Binding a helical surface on a bacterial DUF2018 domain-containing protein

The target was a DUF2018 domain-containing protein from bacteria, and the sequence used may be one domain of it. The binder was a small protein of 83 residues, built from three helices. Every structure and every outcome described here was computed; nothing was measured in an assay.

Target sequence: MYNLFEDEDDIFQGSPKSKFLDIVFNANRDLVHAELERVMNRMAVLELLMQEHYGEEGIDRVIKSALFERADEVEFMTKNLYIESVGNVLTQNE
Starting binder sequence: MERRERLERIVRMALPKAVKLFEKVERLFDRSKNSSTRRILASFLISSFKYYISAFEEYSGDEVDEDYEVFVRMLREVKEEHQ

In silico complex, binder last:
């Protein structure tokens, strides 16, 4: 299923994803690197914990199921995470 | 659990941390003297408030709750200060 609301061509309205990409491409590299590292470390911890519960193949299955069955919730959380990361970069830079 | 109820739960769980972040950005906006910096910070606040307002509208349906009204007020205040 193709979702046009996640498309990258919104030229009249900014989105959290678009704002994050603008920041990544135009901000001070060290600040963006710090934020990306924070996100990666968080993801690593979450994956380690999930492996203990589901096993490595189980994680992929749960993620795939959630992306399909809980799309609205994942969409909100994804955009919220973009908002948080942009805010972190903006406030670290000052 | 109904789709709207699940969305409401997720949004309400995210809200306290988001508000703290927005307050931090607002304080930085208030302290900043550089017009380009103020423009970027205001744009972030406006976009973020609109996103949350849209999320509130999606799960509330025809009813408007207190968080919606707070975010609408904050949006108006940032727009007025940004000029």
């Amino acid at each position: 299923m193709y979702n046009l609301f996640e498309d990258e061509d919104d030229i009249f309205q900014g989105s959290p994803k678009s704002k994050f990409l603008d920041i990544v491409f135009n901000a001070n590299r060290d600040l963006v690197h710090a934020e990306l590292e924070r996100v990666m470390n968080r993801m690593a911890v979450l994956e380690l914990l999930m492996q203990e519960h589901y096993g490595e193949e189980g994680i992929d299955r749960v993620i795939k199921s959630a992306l399909f069955e809980r799309a609205d919730e994942v969409e909100f959380m994804t955009k919220n995470l973009y908002i948080e990361s942009v805010g972190n970069v903006l406030t670290q830079n000052e | 659990m109904e789709r709207r109820e699940r969305l409401e739960r997720i949004v309400r769980m995210a809200l306290p941390k988001a508000v703290k972040l927005f307050e931090k950005v607002e304080r930085l906006f208030d302290r900043s003297k550089n017009s380009s910096t103020r423009r970027i910070l205001a744009s972030f606040l406006i976009s973020s408030f609109k996103y949350y307002i849209s999320a509130f509208e999606e799960y509330s349906g025809d009813e408007v709750d207190e968080d919606y009204e707070v975010f609408v007020r904050m949006l108006r205040e940032v727009k007025e200060e940004h000029q």

The target's site was formed mostly by helices, with short loop stretches at Gln13 to Ser15, Arg70 and Glu94. Its nonpolar patches included Ile11, Phe12, Pro16, Phe76, Met77, Ile83, Val86 and Leu90. Around them lay acidic residues (Asp22, Asp72, Glu73, Glu84, Glu94) and a few basic ones, among them Lys19 and Lys79. The binder's first two helices made nearly all the modelled contacts. Its Phe44 lay against Ile83, Val86, Gly87 and Leu90, while Arg3, Arg6 and Lys17 formed salt bridges with Asp72, Glu73 and Glu84.

Consider Val25Ile/Phe44Trp/Tyr52Glu. In the starting design, Val25 on the first helix touched the target's Thr91. On the second helix, Phe44 filled the patch just described, and Tyr52 packed against Phe76 and hydrogen-bonded to Asn80. Together the edits were predicted to worsen binding greatly, and the starting design stayed as the working design. The model settled on no reliable placement, so there were no new contacts to compare. Glutamate's charge beside Phe76 may have contributed, but the edits were not separated.

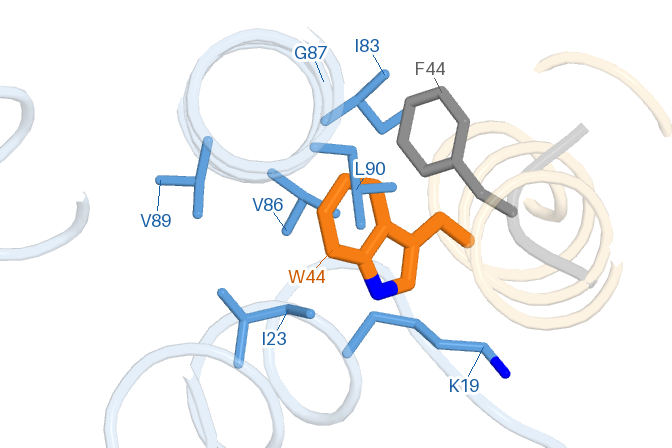
Phe44Trp laid onto the earlier design's pose, with the old side chain gray, the new one orange, and the target's Lys19, Ile23, Ile83, Val86, Gly87, Val89 and Leu90 blue. Each close-up shows one of several predicted models, with close polar atoms joined by dashes; only those that persist from model to model count as bonds in the text.

The next variant was Ile40Arg/Ser47Val/Tyr51Phe, all on the second helix. Ile40 had only slight contact with the target's Leu90, Ser47 had no lasting contact, and Tyr51 packed on Phe76, Lys79 and Ile83. The predicted verdict was improved binding, and all three edits were carried forward. The pose shifted. Val47 now met Gly14, Ser15 and Lys19, Phe51 added Pro16 and Asn80 to its contacts, and the binder's Ile46 and Lys79 reached Phe12. Added nonpolar surface at 47 probably helped, though the shift blurs each edit's share.

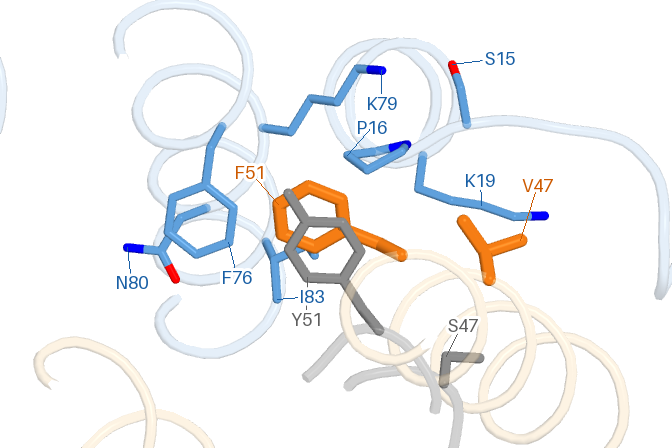
Tyr51Phe and Ser47Val, shown with the target's Ser15, Pro16, Lys19, Phe76, Lys79, Asn80 and Ile83.

Arg6Glu/Lys17His/Tyr52Glu came next. Arg6 formed a salt bridge with the target's Glu73, although it also sat near the like-charged Arg70. Lys17 paired with Glu84, and Tyr52 packed on Phe76 and Ile83 while hydrogen-bonding to Asn80. This variant was predicted to engage the target far less strongly than the working design, which was kept. No dependable pose emerged. A likely factor is that glutamate at 6 would face Glu73 with the same charge.

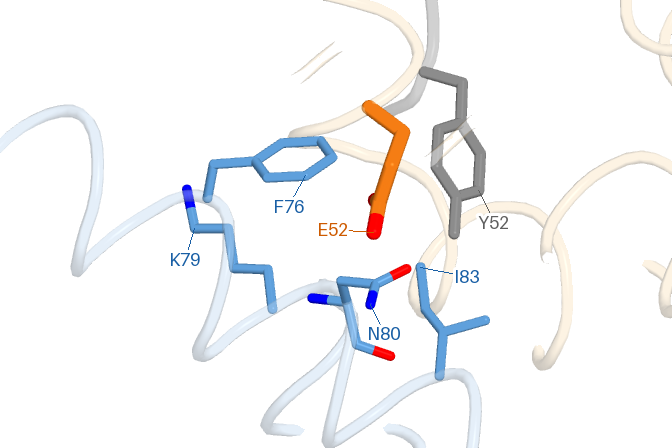
Tyr52Glu laid onto the earlier design's pose, with the target's Phe76, Lys79, Asn80 and Ile83.

Consider Arg31Trp/Leu41Phe/Phe51Trp. Arg31, on the first helix, made a salt bridge with the target's Glu94; Leu41 packed on Leu90; Phe51 rested among Pro16, Phe76, Lys79, Asn80 and Ile83. The set was predicted to worsen binding by a wide margin and was dropped. Phe41 gained Val86, but Trp31 lost its target contact and Trp51 kept only Phe76 and Lys79. The larger indole may have fitted poorly at 51, and a charge pair was lost at 31.

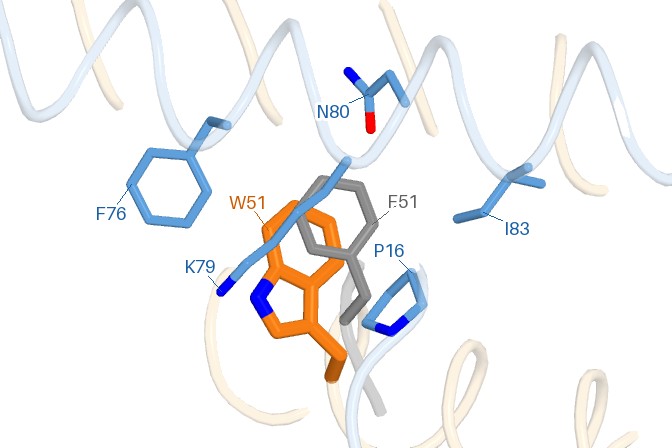
Phe51Trp, with the target's Pro16, Phe76, Lys79, Asn80 and Ile83.

Phe51Tyr/Glu58Leu returned to the same region. Phe51 had the contacts just listed, and Glu58 lay near the target's Asp72, a like charge. The predicted verdict was essentially unchanged binding, so the working design was retained. Tyr51 lost Asn80 but its side chain hydrogen-bonded to the backbone of Glu75 and Phe76, while Leu58 touched nothing lastingly. Elsewhere, Arg40 reached Leu90, and Lys50 paired with Asp7 and hydrogen-bonded to the backbone of Phe12. Gains and losses may roughly have cancelled.

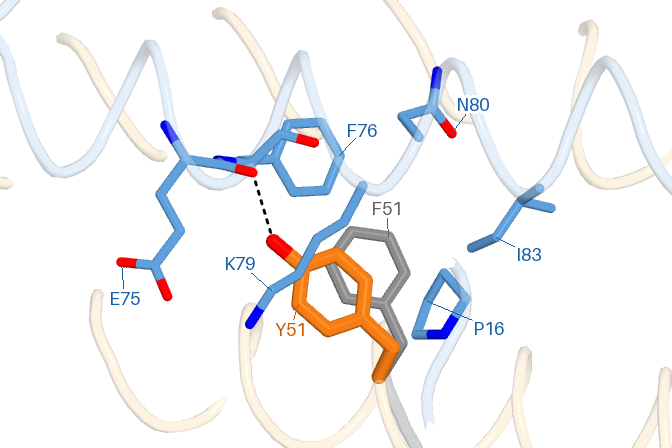
Phe51Tyr, with the target's Pro16, Glu75, Phe76, Lys79, Asn80 and Ile83.

In Arg6His/Phe44Val/Ile46Ser, Arg6 began with its Glu73 salt bridge, Phe44 with Ile83, Val86, Gly87 and Leu90, and Ile46 with Ile11 and Phe12. The variant was predicted to engage the target less strongly than the working design, which stood. His6 made only slight contact, Val44 kept just Val86 and Leu90, and Ser46 kept Phe12 alone. New contacts by Leu7, Leu21 and Arg40 evidently did not compensate. Smaller side chains at 44 and 46 probably left less nonpolar surface buried.

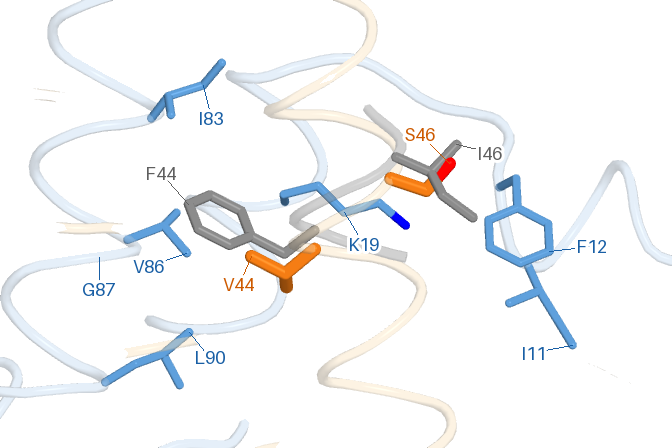
Phe44Val and Ile46Ser, with the target's Ile11, Phe12, Lys19, Ile83, Val86, Gly87 and Leu90.

Consider Arg6Lys/Leu28Pro/Phe51Tyr. Arg6 and Phe51 held the contacts already described, and Leu28, on the first helix, packed on the target's Thr91 and Glu94. The combination was predicted to worsen binding greatly, and none of it was kept. No trustworthy pose was returned. Proline tends to disrupt helices, which makes Leu28Pro a plausible contributor.

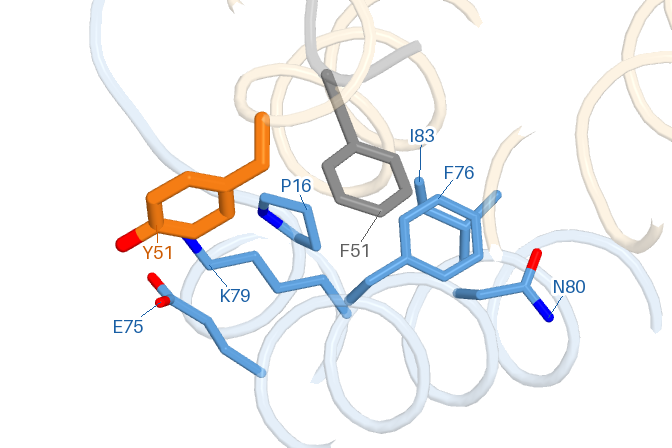
Phe51Tyr laid onto the earlier design's pose, with the target's Pro16, Glu75, Phe76, Lys79, Asn80 and Ile83.

Ser43Val/Phe44Gln/His82Phe touched two helices. Ser43 hydrogen-bonded to the target's Lys19, Phe44 filled its usual patch, and His82 on the third helix had no lasting contact. The predicted verdict was reduced binding, and the working design was unchanged. Val43 and Phe82 both packed on Phe12, but the Lys19 hydrogen bond was gone and Gln44 held only Val86 and Leu90. A polar side chain suits that nonpolar patch poorly, a likely part of the loss.

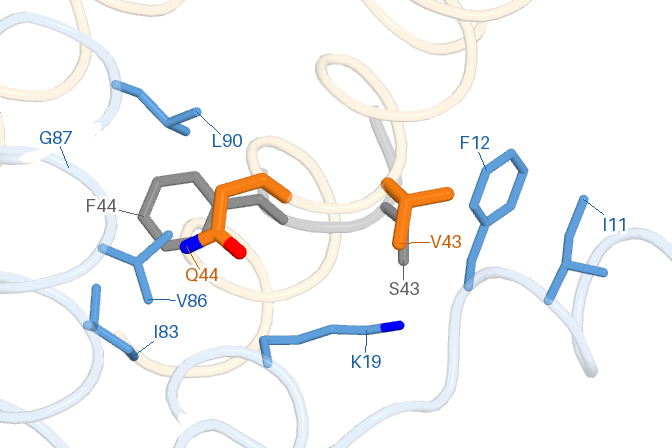
Phe44Gln and Ser43Val, with the target's Ile11, Phe12, Lys19, Ile83, Val86, Gly87 and Leu90.

Phe44Leu/Ile46Lys/Lys79Arg altered Phe44 again, along with Ile46, which packed on the target's Ile11 and Phe12, and the binder's Lys79, on the third helix, which packed on Phe12. The variant was predicted to engage the target less strongly than the working design, so it was not adopted. Leu44 kept Val86 and Leu90 but not Ile83 or Gly87, and neither Lys46 nor Arg79 held a lasting contact. Placing a charge at 46, opposite nonpolar residues, may have been costly.

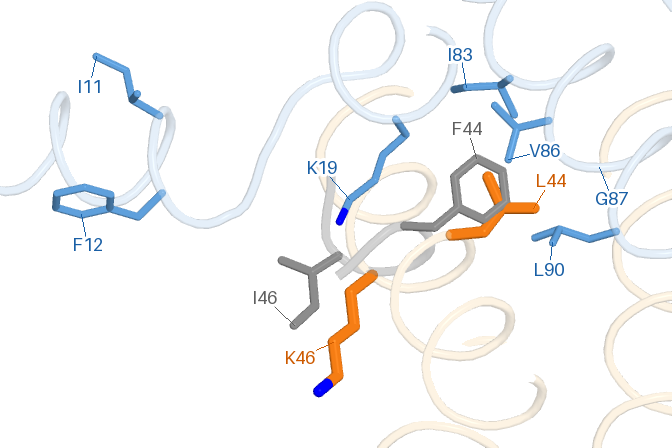
Phe44Leu and Ile46Lys, with the target's Ile11, Phe12, Lys19, Ile83, Val86, Gly87 and Leu90.

Consider Lys17Arg/Lys24Tyr/Phe44Met. Lys17 paired with the target's Glu84, Lys24 packed on Thr91, and Phe44 covered Ile83, Val86, Gly87 and Leu90. The prediction was much worse binding, and the edits were discarded. With no reliable pose, the contacts could not show which edit mattered. Lys17Arg preserved the positive charge, so charge at 17 does not account for the result.

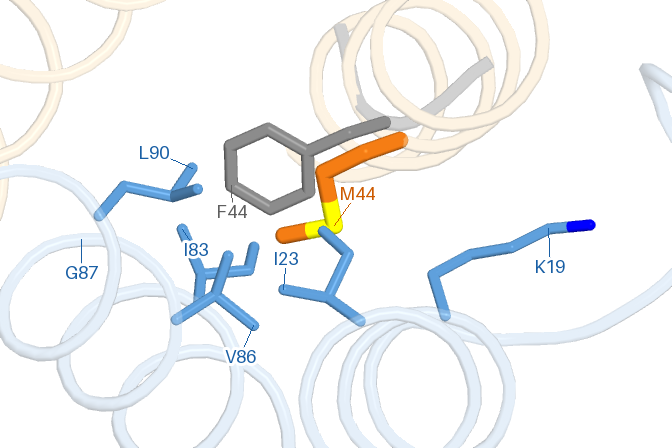
Phe44Met, with the target's Lys19, Ile23, Ile83, Val86, Gly87 and Leu90.

In Arg6Val/Ala14Gly/Val47Phe, Arg6 supplied the Glu73 salt bridge, Ala14 on the first helix packed on the target's Phe76, and Val47 packed on Gly14, Ser15 and Lys19. The predicted verdict was greatly reduced binding, and the working design held. The model again found no dependable placement. Valine cannot form the salt bridge at 6, and phenylalanine is much bulkier at 47; either could have hurt.

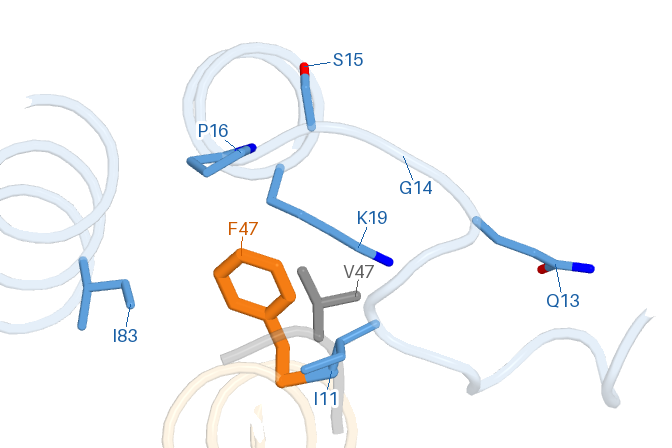
Val47Phe, with the target's Ile11, Gln13, Gly14, Ser15, Pro16, Lys19 and Ile83.

Ser48Phe/Phe51Tyr paired neighboring turns of the second helix. Ser48 packed on the target's Ile83, and Phe51 on Pro16, Phe76, Lys79, Asn80 and Ile83. This variant was predicted to engage the target far less strongly than the working design, and it was rejected. No clear pose resulted. Because Phe51Tyr had earlier accompanied little change, suspicion falls on the much larger side chain at 48, without proof.

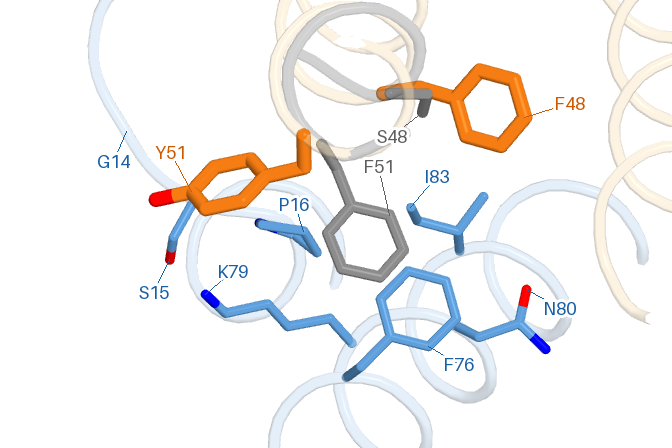
Phe51Tyr and Ser48Phe, with the target's Gly14, Ser15, Pro16, Phe76, Lys79, Asn80 and Ile83.

Consider Phe44Met/Val47Ala/Lys79Met. Phe44 and Val47 had the contacts given above, and the binder's Lys79 packed on the target's Phe12. The set was predicted to worsen binding greatly and went no further. Met44 kept only Val86, Ala47 had slight contact with Lys19, and Met79 had none that lasted. Ile46 also lost Phe12, and Phe51 lost Pro16. New contacts by Leu21, Val25 and Leu28 did not offset this; reduced nonpolar contact at 44 and 47 is the likeliest reason.

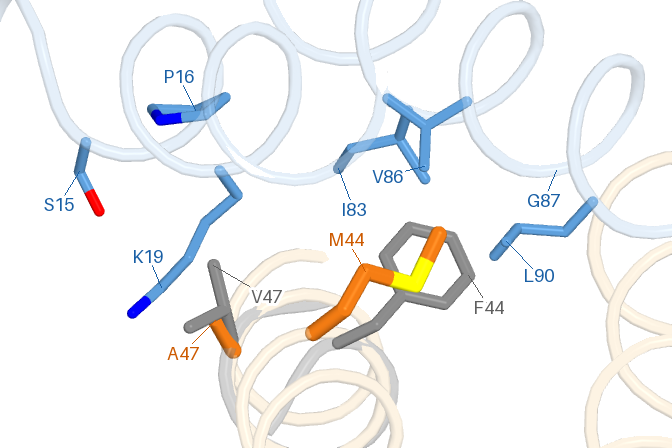
Phe44Met and Val47Ala, with the target's Ser15, Pro16, Lys19, Ile83, Val86, Gly87 and Leu90.

Val11Ile/Leu41Ile made two conservative edits. Val11, on the first helix, packed on the target's Phe76, and Leu41, on the second, packed on Leu90. The predicted verdict was improved binding, and both edits joined the working design. Ile11 kept Phe76, while Ile41 lost its lasting contact. Leu7 gained Phe76, Leu28 exchanged Glu94 for Leu90, and Arg40 formed a salt bridge with Asp22. That new charge pair may have helped, but the edits' separate effects are unknown.

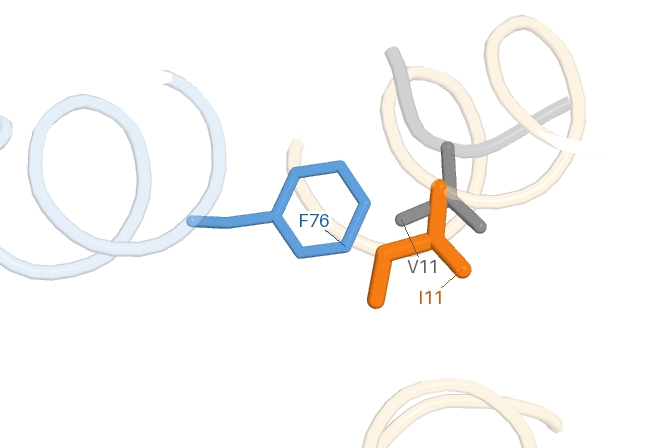
Val11Ile, with the target's Phe76.

Ile10Leu/Ile11Glu changed adjacent residues on the first helix. Ile10 packed on the target's Glu73, Phe76 and Met77, and the newly introduced Ile11 on Phe76. The variant was predicted to engage the target far less strongly than the working design, which was left as it was. Leu10 and Glu11 kept those same contacts, but Tyr52 lost Phe76 and Asn80. A charged side chain against Phe76 is a plausible cause.

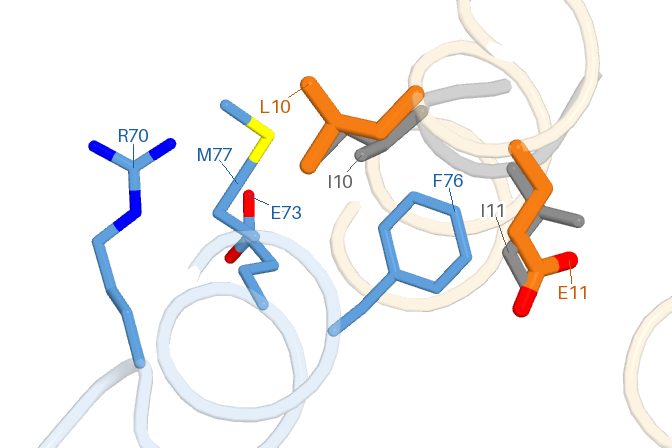
Ile10Leu and Ile11Glu, with the target's Arg70, Glu73, Phe76 and Met77.

Consider Ile10Leu/Lys17Arg/Phe22Leu, also on the first helix. Ile10 had the contacts just given, Lys17 no longer held a lasting one in the working design, and Phe22 packed on the target's Ile83. The combination was predicted to improve binding, and all three edits were carried forward. Leu10 kept its contacts, Arg17 formed a salt bridge with Glu84, and Leu22 only grazed Ile83. Val47 gained Pro16, though Phe51 lost it and Tyr52 lost Asn80. The restored charge pair at 17 is the most visible gain.

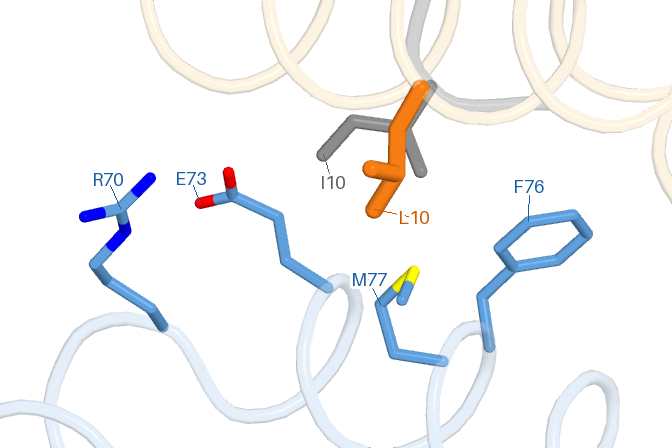
Ile10Leu, with the target's Arg70, Glu73, Phe76 and Met77.

Leu7Met/Val70Ile/His82Tyr spanned the first and third helices. Leu7 packed on the target's Asp72, Glu73 and Phe76, the binder's Val70 had no lasting target contact, and His82 packed on Ile11. The predicted verdict was about the same binding, so the working design stayed in place. Met7 and Tyr82 kept the old contacts, and Ile70 still made none, which fits the small effect.

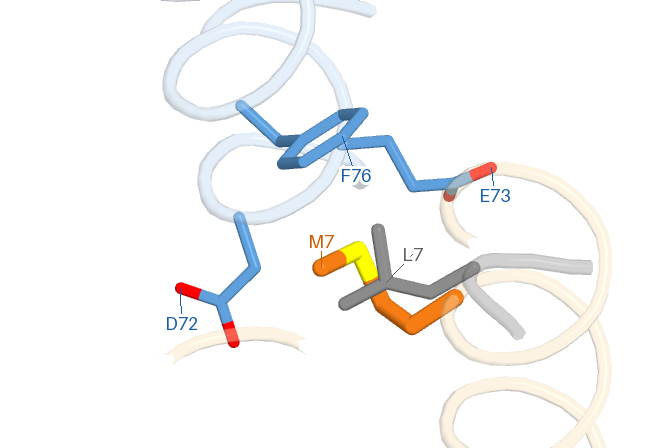
Leu7Met, with the target's Asp72, Glu73 and Phe76.

The best design overall was therefore the one carrying Ile10Leu, Val11Ile, Lys17Arg, Phe22Leu, Ile40Arg, Leu41Ile, Ser47Val and Tyr51Phe. It was predicted to bind far better than the starting design, with a confidently modelled interface.

Final binder sequence: MERRERLERLIRMALPRAVKLLEKVERLFDRSKNSSTRRRIASFLIVSFKFYISAFEEYSGDEVDEDYEVFVRMLREVKEEHQ

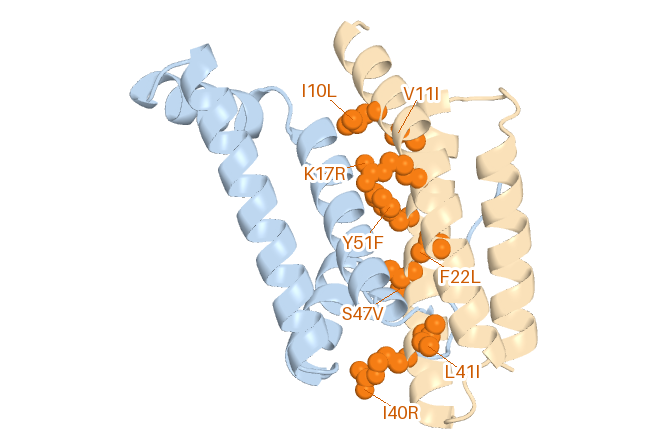
The whole final complex, target pale blue and binder pale orange, with the side chains that differ from the start as orange spheres.

For this target, the predictions favored a binder whose first two helices combined nonpolar packing with well-placed positive charge. Position 44 called for phenylalanine against Ile83, Val86, Gly87 and Leu90: tryptophan, valine, glutamine, leucine and methionine all appeared in weaker variants, though always alongside other edits. Position 51 favored phenylalanine, with tyrosine possibly tolerated and tryptophan doubtful. At 47, valine suited Gly14, Ser15, Pro16 and Lys19, whereas alanine and phenylalanine came with large losses. Leucine at 10 and isoleucine at 11 and 46 supplied further nonpolar surface, facing Phe76 and Met77 at one end and Phe12 at the other.

Positive side chains suited the acidic rim: Arg3 with Asp72, Arg6 with Glu73, Arg17 with Glu84, Arg31 with Glu94 and Arg40 with Asp22. None of the replacements tried at 6 accompanied a gain, lysine included. Tyr52, which hydrogen-bonded to Asn80, was best left alone. The things to avoid, with the caution that grouped edits demand, were acidic residues at 6, 11 and 52, polar or charged ones at 44 and 46, proline at 28, and a bulky side chain at 48.